Researcher: The target is a DUF7674 domain-containing protein from Leucobacter.

Target sequence: MENESHEDDQLDEEFCRNLVEKVPETAPLLEEHLKDQGGELLAYIFMSGVAEWAEKNAEAKTADVVQLLAVLNQGLAEGKRDVPNLIVVGFVEWLLRDTPLKSLLQGELKAWHDFHTGASESHPFLRRGD

Starting binder: MSEEEEFKRRLRIRDAVMKLSRMAFNGYFSPEELAEFLKEKYPPDIAREVLEELKERSAEIAKLYGFDEEEVRRVFEEALKAL

A model of the two together, with the target as the first chain:
């Protein structure tokens, strides 16, 4: 159990850092978060900040937001251990019901947002990696 | 404690609540394992606050994830006893 909890934290942090690497426009979010938290990455809080950033920038930085959503969809499909939960709880559940991302949401992100907002009664299956 | 320090503390609690709201029911933790996870990672007062908030939100968690509310509440209550 103890080794597994550290692995979850490490995988969550790795996912967050990979997201910033793939979507450099989000780098200031991570830098500010770490500064505010004394170097500690609170992955779920960070991911909620990414959600807010995406909604604010859906029009002005559409290409970057689309790339962000692609990284998140890949994390839902292929992420290990806590990573799919991080995305669902940290990002998707933070989105507005009438999110400005609505027309950009595809795949697993759309399925989870539809379920979360009641637009679908179909519960998406969330695979947690070993 | 400054307002800024209190805000950071509350964010740490919120982060843990978000992480554990779904994890405890996907077969990853027993109540005892959940308590041990929290004791290892957090001071006792924070660990207790996290579990109290999860317990308070049991109805919301159960509805959101399709679990039985009484069972959700029981898991968090048992974890509190194990702290």
């Amino acid at each position: 159990m103890e080794n597994e909890s550290h692995e979850d934290d490490q995988l969550d942090e790795e996912f967050c850092r990979n997201l910033v690497e793939k979507v450099p426009e989000t780098a200031p979010l991570l830098e500010e978060h770490l500064k505010d938290q004394g170097g500690e990455l609170l992955a779920y809080i960070f991911m909620s900040g990414v959600a807010e950033w995406a909604e604010k920038n859906a029009e002005a930085k559409t290409a970057d937001v689309v790339q962000l959503l692609a990284v998140l969809n890949q994390g839902l499909a292929e992420g290990k251990r806590d990573v799919p939960n991080l995305i669902v709880v940290g990002f998707v559940e933070w989105l507005l019901r009438d999110t400005p991302l609505k027309s950009l949401l595809q795949g697993e992100l759309k399925a989870w947002h539809d379920f979360h907002t009641g637009a679908s009664e179909s519960h998406p299956f969330l695979r947690r990696g070993d | 404690m400054s307002e800024e320090e209190e805000f950071k503390r509350r964010l740490r609690i919120r982060d843990a609540v978000m992480k554990l709201s779904r994890m405890a029911f996907n077969g990853y933790f027993s109540p005892e394992e959940l308590a041990e996870f929290l004791k290892e990672k957090y001071p006792p007062d924070i660990a207790r606050e996290v579990l109290e908030e999860l317990k308070e939100r049991s109805a919301e968690i159960a509805k959101l994830y399709g679990f039985d509310e009484e069972e959700v509440r029981r898991v968090f209550e048992e974890a509190l006893k194990a702290l």

Modeller: Nothing here is measured; all structures and effects on binding are computed predictions.

Researcher: The first trial is F37->Y, in binder helix 2, where the phenylalanine rests against target S5. What happens?

Modeller: The swap is predicted to be beneficial, and this design becomes the current lead. Tyrosine keeps the S5 contact, while binder R22 loses target W112. A hydroxyl may suit this polar patch, though the contacts show no clear reason for the gain.

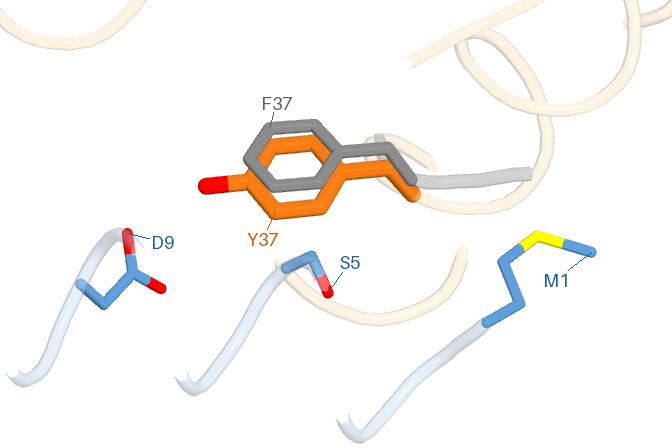
F37->Y near target M1, S5 and D9, with the old side chain gray, the new one orange and target residues blue. Only one of the repeated predictions is pictured each time, with dashes for its possible hydrogen bonds; only those that persist from model to model count as bonds in the text.

Researcher: In helix 3, binder Y65 only grazes target N85, V89, E93, H123 and L126. What about Y65->W?

Modeller: That is predicted to be neutral, so Y65 stays. Tryptophan lies against target W112 and F125, apparently exchanging light contacts for aromatic packing of similar worth.

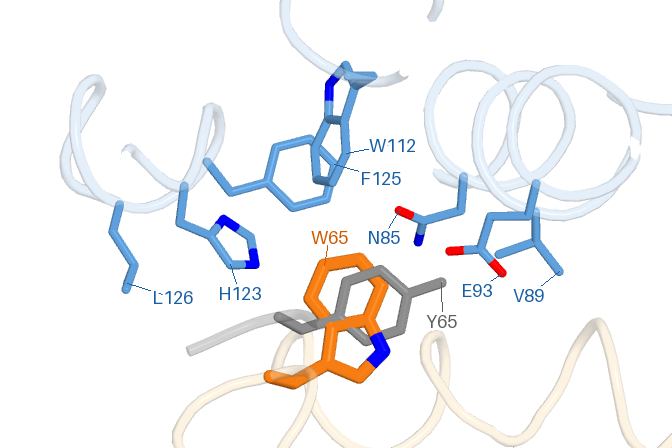
Y65->W with target E93, W112 and F125.

Researcher: Next is R14->H + M23->F, in helix 1. The arginine touches target I45 and W94, and the methionine target D8 and D82.

Modeller: The pair is predicted to be neutral and is set aside. Histidine keeps I45 but loses W94, while phenylalanine retains both aspartates and adds target R128. The changes may offset each other, or both may matter little.

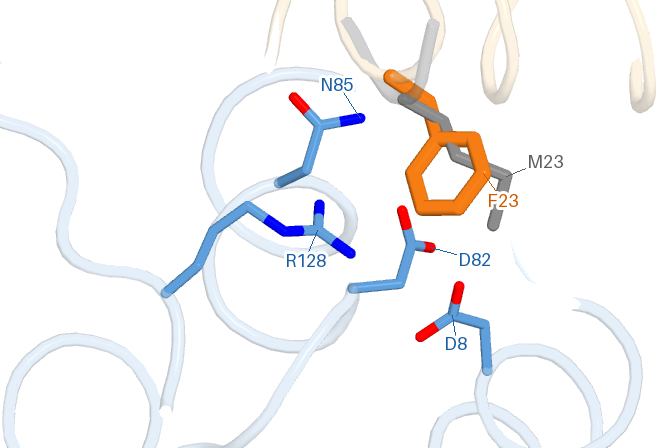
M23->F with target D8, D82, N85 and R128.

Researcher: How does R12->F + Y65->R fare? Binder R12, in helix 1, forms a salt bridge with target E40 and leans on L42; Y65 has only its light contacts.

Modeller: It is predicted to be strongly deleterious, and the current lead stands. Phenylalanine keeps L42 but cannot pair with E40, while the new arginine bridges to target E93. Losing the E40 bridge is a plausible cause, though neither swap is tested alone.

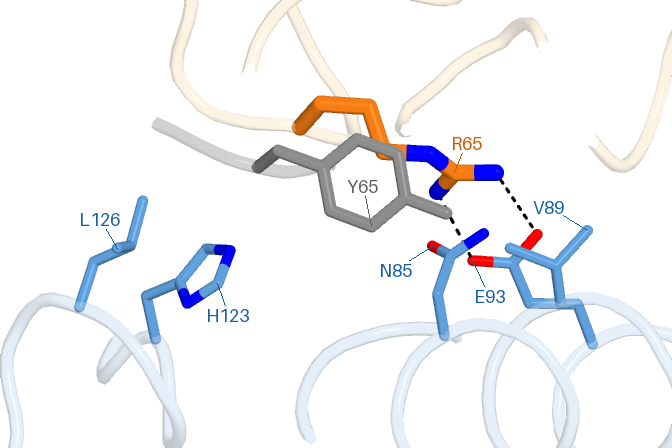
Y65->R with target N85, V89, E93, H123 and L126.

Researcher: And N26->D + E33->A? Binder N26 sits in a loop with no lasting partner, and E33, in helix 2, touches target M1.

Modeller: These swaps are predicted to be neutral, and neither is kept. Aspartate finds no partner either, and alanine still meets M1. Binder K19 gains salt bridges to target D12 and D82, so extra charge pairs need not improve a design.

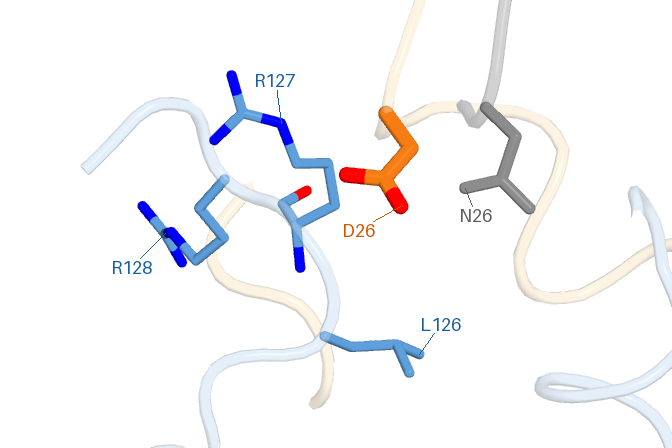
N26->D with target L126, R127 and R128.

Researcher: R14->N + Y37->F changes the arginine against target I45 and W94 and the tyrosine against target S5. What follows?

Modeller: The combination is predicted to be deleterious, so R14 and Y37 remain. The short asparagine hardly reaches I45, while phenylalanine keeps S5. Undoing the first trial's swap probably contributes, and thinner packing around I45 may add to the cost.

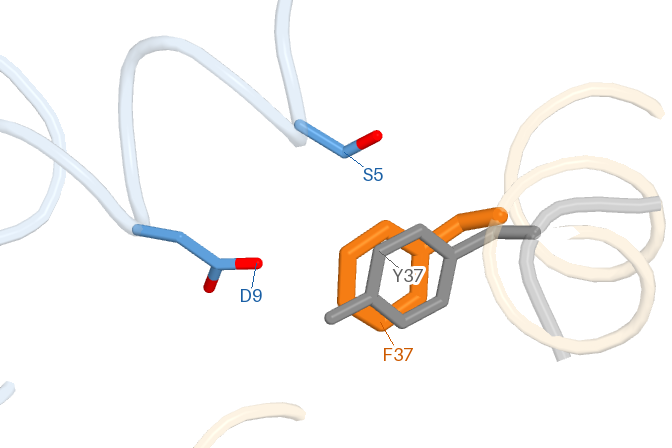
Y37->F with target S5 and D9.

Researcher: Binder K41, in helix 2, makes a salt bridge with target D9. What does K41->I do?

Modeller: It is predicted to be deleterious and is dropped. Isoleucine only brushes target H6 and D9. Being shorter and uncharged, it cannot replace lysine's pairing with this acidic stretch, which likely explains the loss.

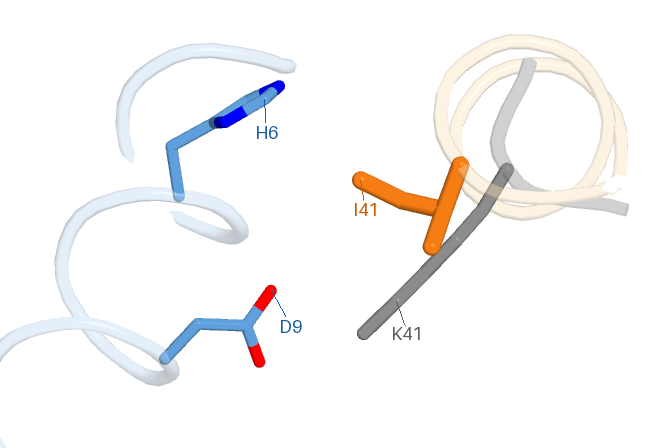
K41->I with target H6 and D9.

Researcher: What about R22->A + F25->L, in helix 1? The arginine lies against target N85 and L126; the phenylalanine has no persistent target contact.

Modeller: Together they are predicted to be neutral, leaving the current lead unchanged. Alanine keeps N85 but gives up L126, and leucine stays off the target. This suggests that the long arginine side chain is dispensable here.

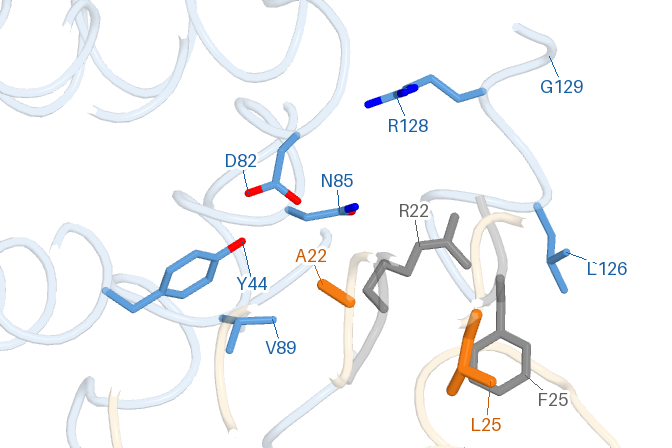
R22->A + F25->L with target Y44, N85, V89 and L126.

Researcher: Now R12->K + L64->K. Binder R12 engages target E40 and L42, while L64, in helix 3, skims target E93, F115, H116 and H123.

Modeller: This trial is predicted to be neutral and is not carried forward. K12 preserves both the E40 bridge and the L42 packing, and K64 bridges to E93 without a net gain. That fits the idea that position 12 needs a positive charge more than arginine specifically.

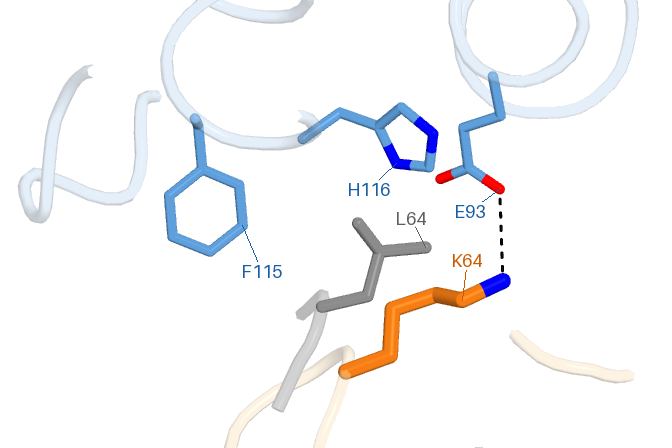
L64->K with target E93, F115 and H116.

Researcher: What comes of K8->R + E36->R? Binder K8, in helix 1, just reaches target D36 and Q37; binder E36, in helix 2, grazes target M1.

Modeller: The pair is predicted to be beneficial, and both swaps enter the current lead. R8 settles against Q37, while binder R36 has no stable target contact. Closer packing may help, as may added positive charge near an acidic target, but the two contributions cannot be separated.

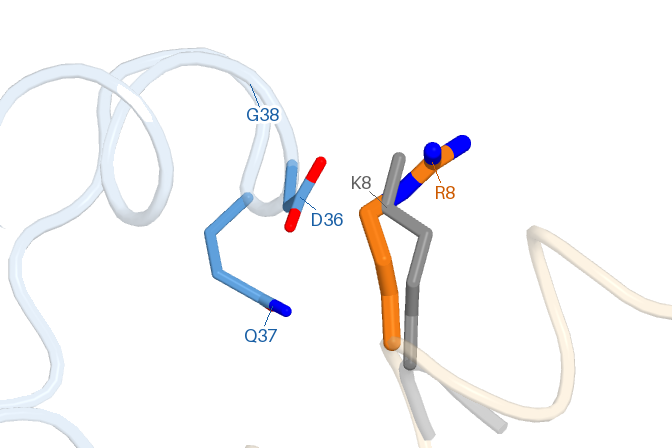
K8->R with target D36, Q37 and G38.

Researcher: In helix 1, binder L11 touches target I45, and M18 touches target Y44 and V89. How about L11->F + M18->Q?

Modeller: That is predicted to be deleterious, so both are discarded. Phenylalanine contacts target Q37 and I45, and binder R22 regains target W112. Glutamine keeps Y44 and hydrogen-bonds to target S48, but loses V89. A polar amide may suit this hydrophobic patch poorly, or the rigid ring may fit awkwardly.

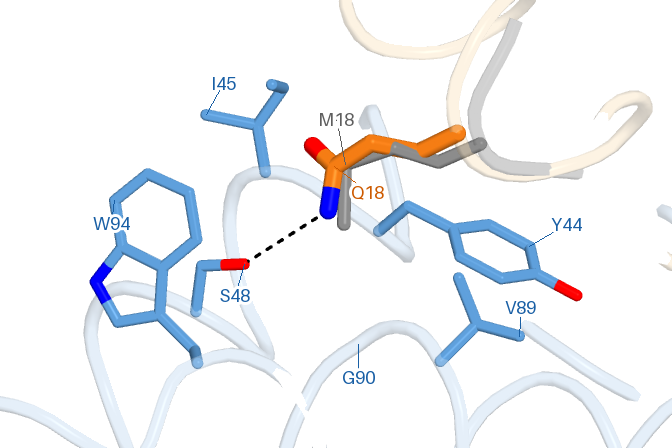
M18->Q with target Y44, I45, S48 and V89.

Researcher: And L11->M + M23->S? The leucine rests on target I45, while binder M23 has no lasting contact in the current lead.

Modeller: These swaps are predicted to be beneficial, and both are kept. M11 spans target Q37 and I45, and S23 brushes target D82 and N85. Binder R22 gains packing with target W112 and L126 and a hydrogen bond to H123. Phenylalanine also reaches Q37, so that contact alone seems insufficient; methionine's flexibility or the smaller serine may let the helix seat better.

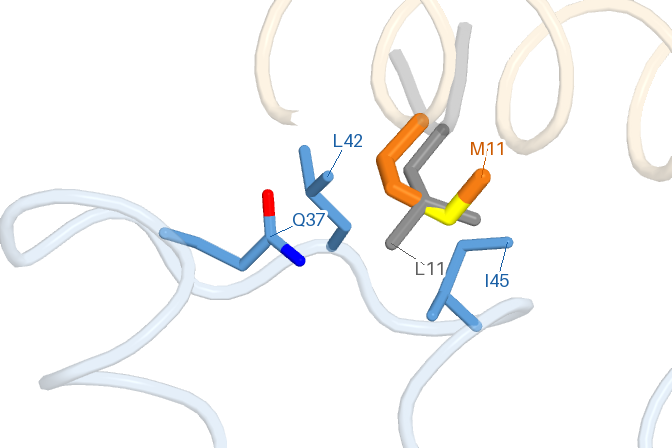
L11->M with target Q37, L42 and I45.

Researcher: G27->E + E56->S changes a binder loop residue and one in helix 3, neither in regular contact with the target. Does it matter?

Modeller: The effect is predicted to be neutral, and the current lead stays. E27 approaches the like charges of target D8 and D82. Binder K19 loses its bridge to target D9, and binder R22 moves its hydrogen bond from target H123 to N85. The contacts do not explain why this costs so little.

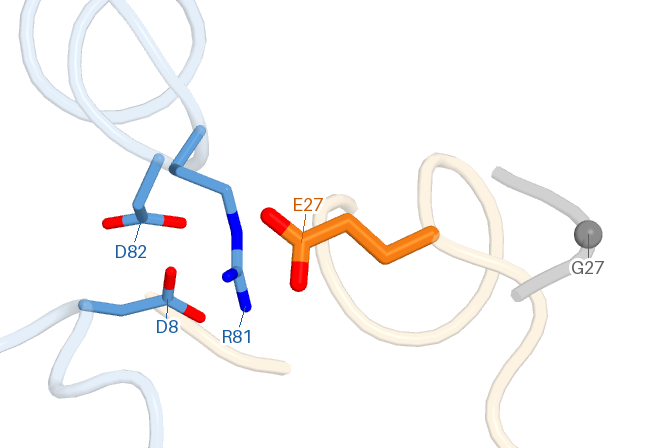
G27->E with target D8, R81 and D82, the old binder overlaid on the new pose.

Researcher: Binder R36 has no stable partner on the target. What about R36->L?

Modeller: Leucine is predicted to be neutral there, so arginine remains. It grazes target N3, while binder R22 loses target H123 and L126. Neither those contacts nor a positive charge at position 36 appears essential.

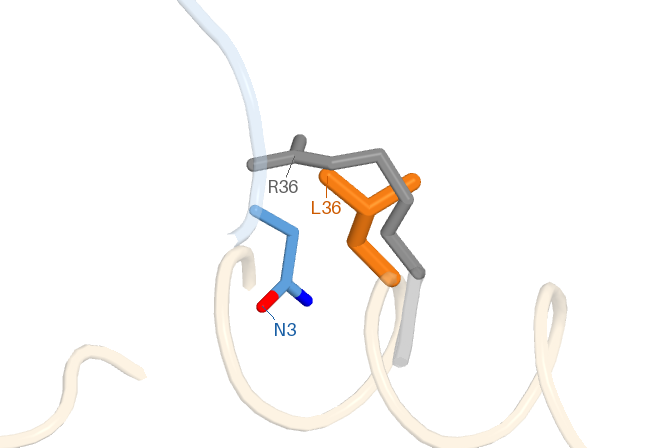
R36->L with target N3.

Researcher: How does F7->Y do? This helix 1 ring lightly touches target D36 and Q37.

Modeller: It is predicted to be neutral and is not adopted. Tyrosine makes the same faint contacts, and binder R8 adds target G38. The hydroxyl seems to find no useful partner at this edge.

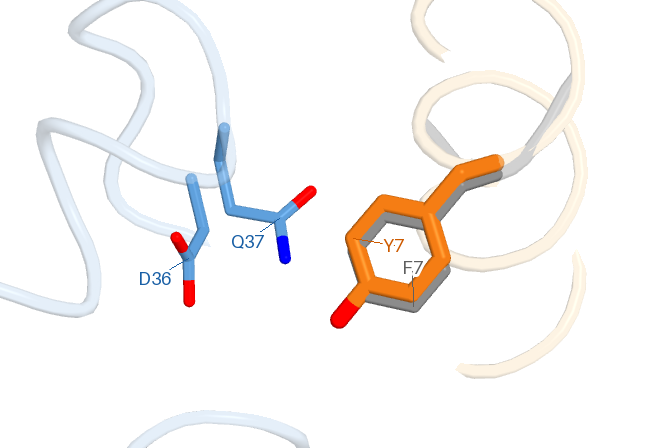
F7->Y with target D36 and Q37.

Researcher: And E40->D in binder helix 2, where the glutamate just reaches target H6?

Modeller: The shortening is predicted to be neutral, so glutamate stays. Aspartate sits near the like charge of target E2, and binder R22 gains a hydrogen bond to target N85. This peripheral position probably contributes little with either acid.

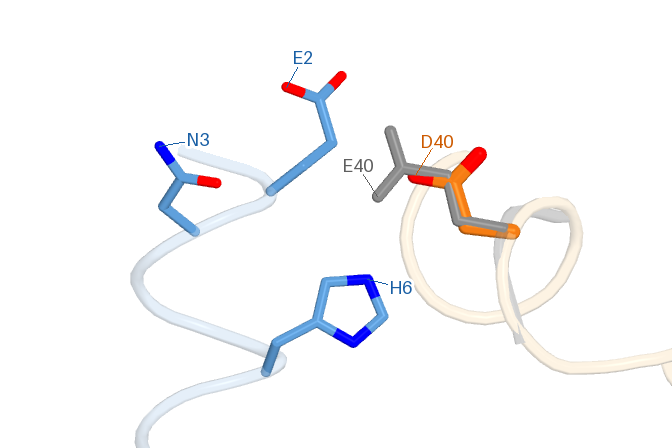
Binder E40->D with target E2, N3 and H6.

Researcher: What about D15->V + E33->N? Binder D15, in helix 1, sits against target L42 and I45 and hydrogen-bonds to the backbone of A43, Y44 and I45. Binder E33 now grazes target E2.

Modeller: The pair is predicted to be strongly deleterious and is rejected. The binder can no longer be placed reliably, so new contacts cannot be described. Valine's side chain cannot accept those backbone hydrogen bonds, making it the likelier cause, especially as position 33 tolerates alanine in an earlier pair. Still, it is not tested alone.

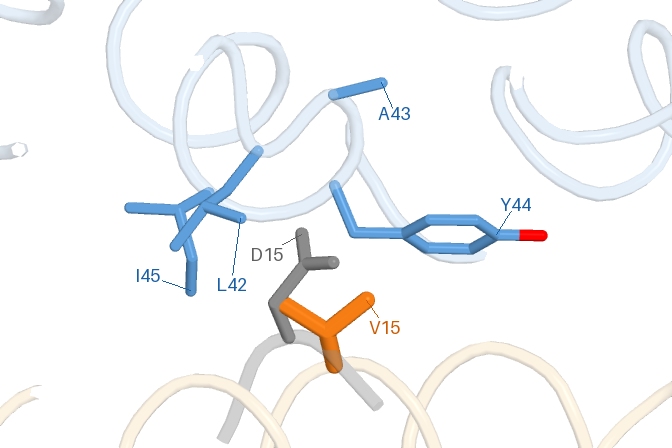
D15->V with target L42, A43, Y44 and I45.

Researcher: Which design is best overall?

Modeller: The one carrying K8->R + L11->M + M23->S + E36->R + F37->Y. It is predicted to be far better than the start, with a confidently modelled interface.

Final binder: MSEEEEFRRRMRIRDAVMKLSRSAFNGYFSPEELARYLKEKYPPDIAREVLEELKERSAEIAKLYGFDEEEVRRVFEEALKAL

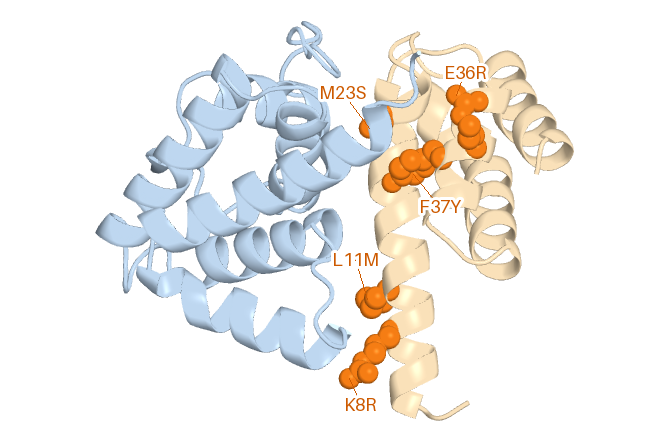
The final complex, with the target pale blue, the binder pale orange and side chains that differ from the start as orange spheres.

Researcher: So what does this target want from a binder?

Modeller: The predictions favor an interface built on helix 1, with aspartate at 15 accepting hydrogen bonds from the target backbone at A43 to I45. Around it, they favor a positive side chain at 12 for target E40, a flexible hydrophobic one at 11 and enough bulk at 14 for target I45, and methionine at 18 against target Y44. In the final model, binder R8 hydrogen-bonds to the backbone of target K35 and D36, and binder K19 bridges to target D9 and D82. These preferences are inferred from paired swaps and contacts.

Single swaps support two helix 2 choices: lysine at 41, paired with target D9, and tyrosine at 37, which rests on target S5 and also hydrogen-bonds to D9 in the final model. Extra contacts at the rim often bring no predicted gain. The predictions argue against hydrophobic replacements for the charges at binder positions 12, 15 and 41, and against polar amides at 14 and 18.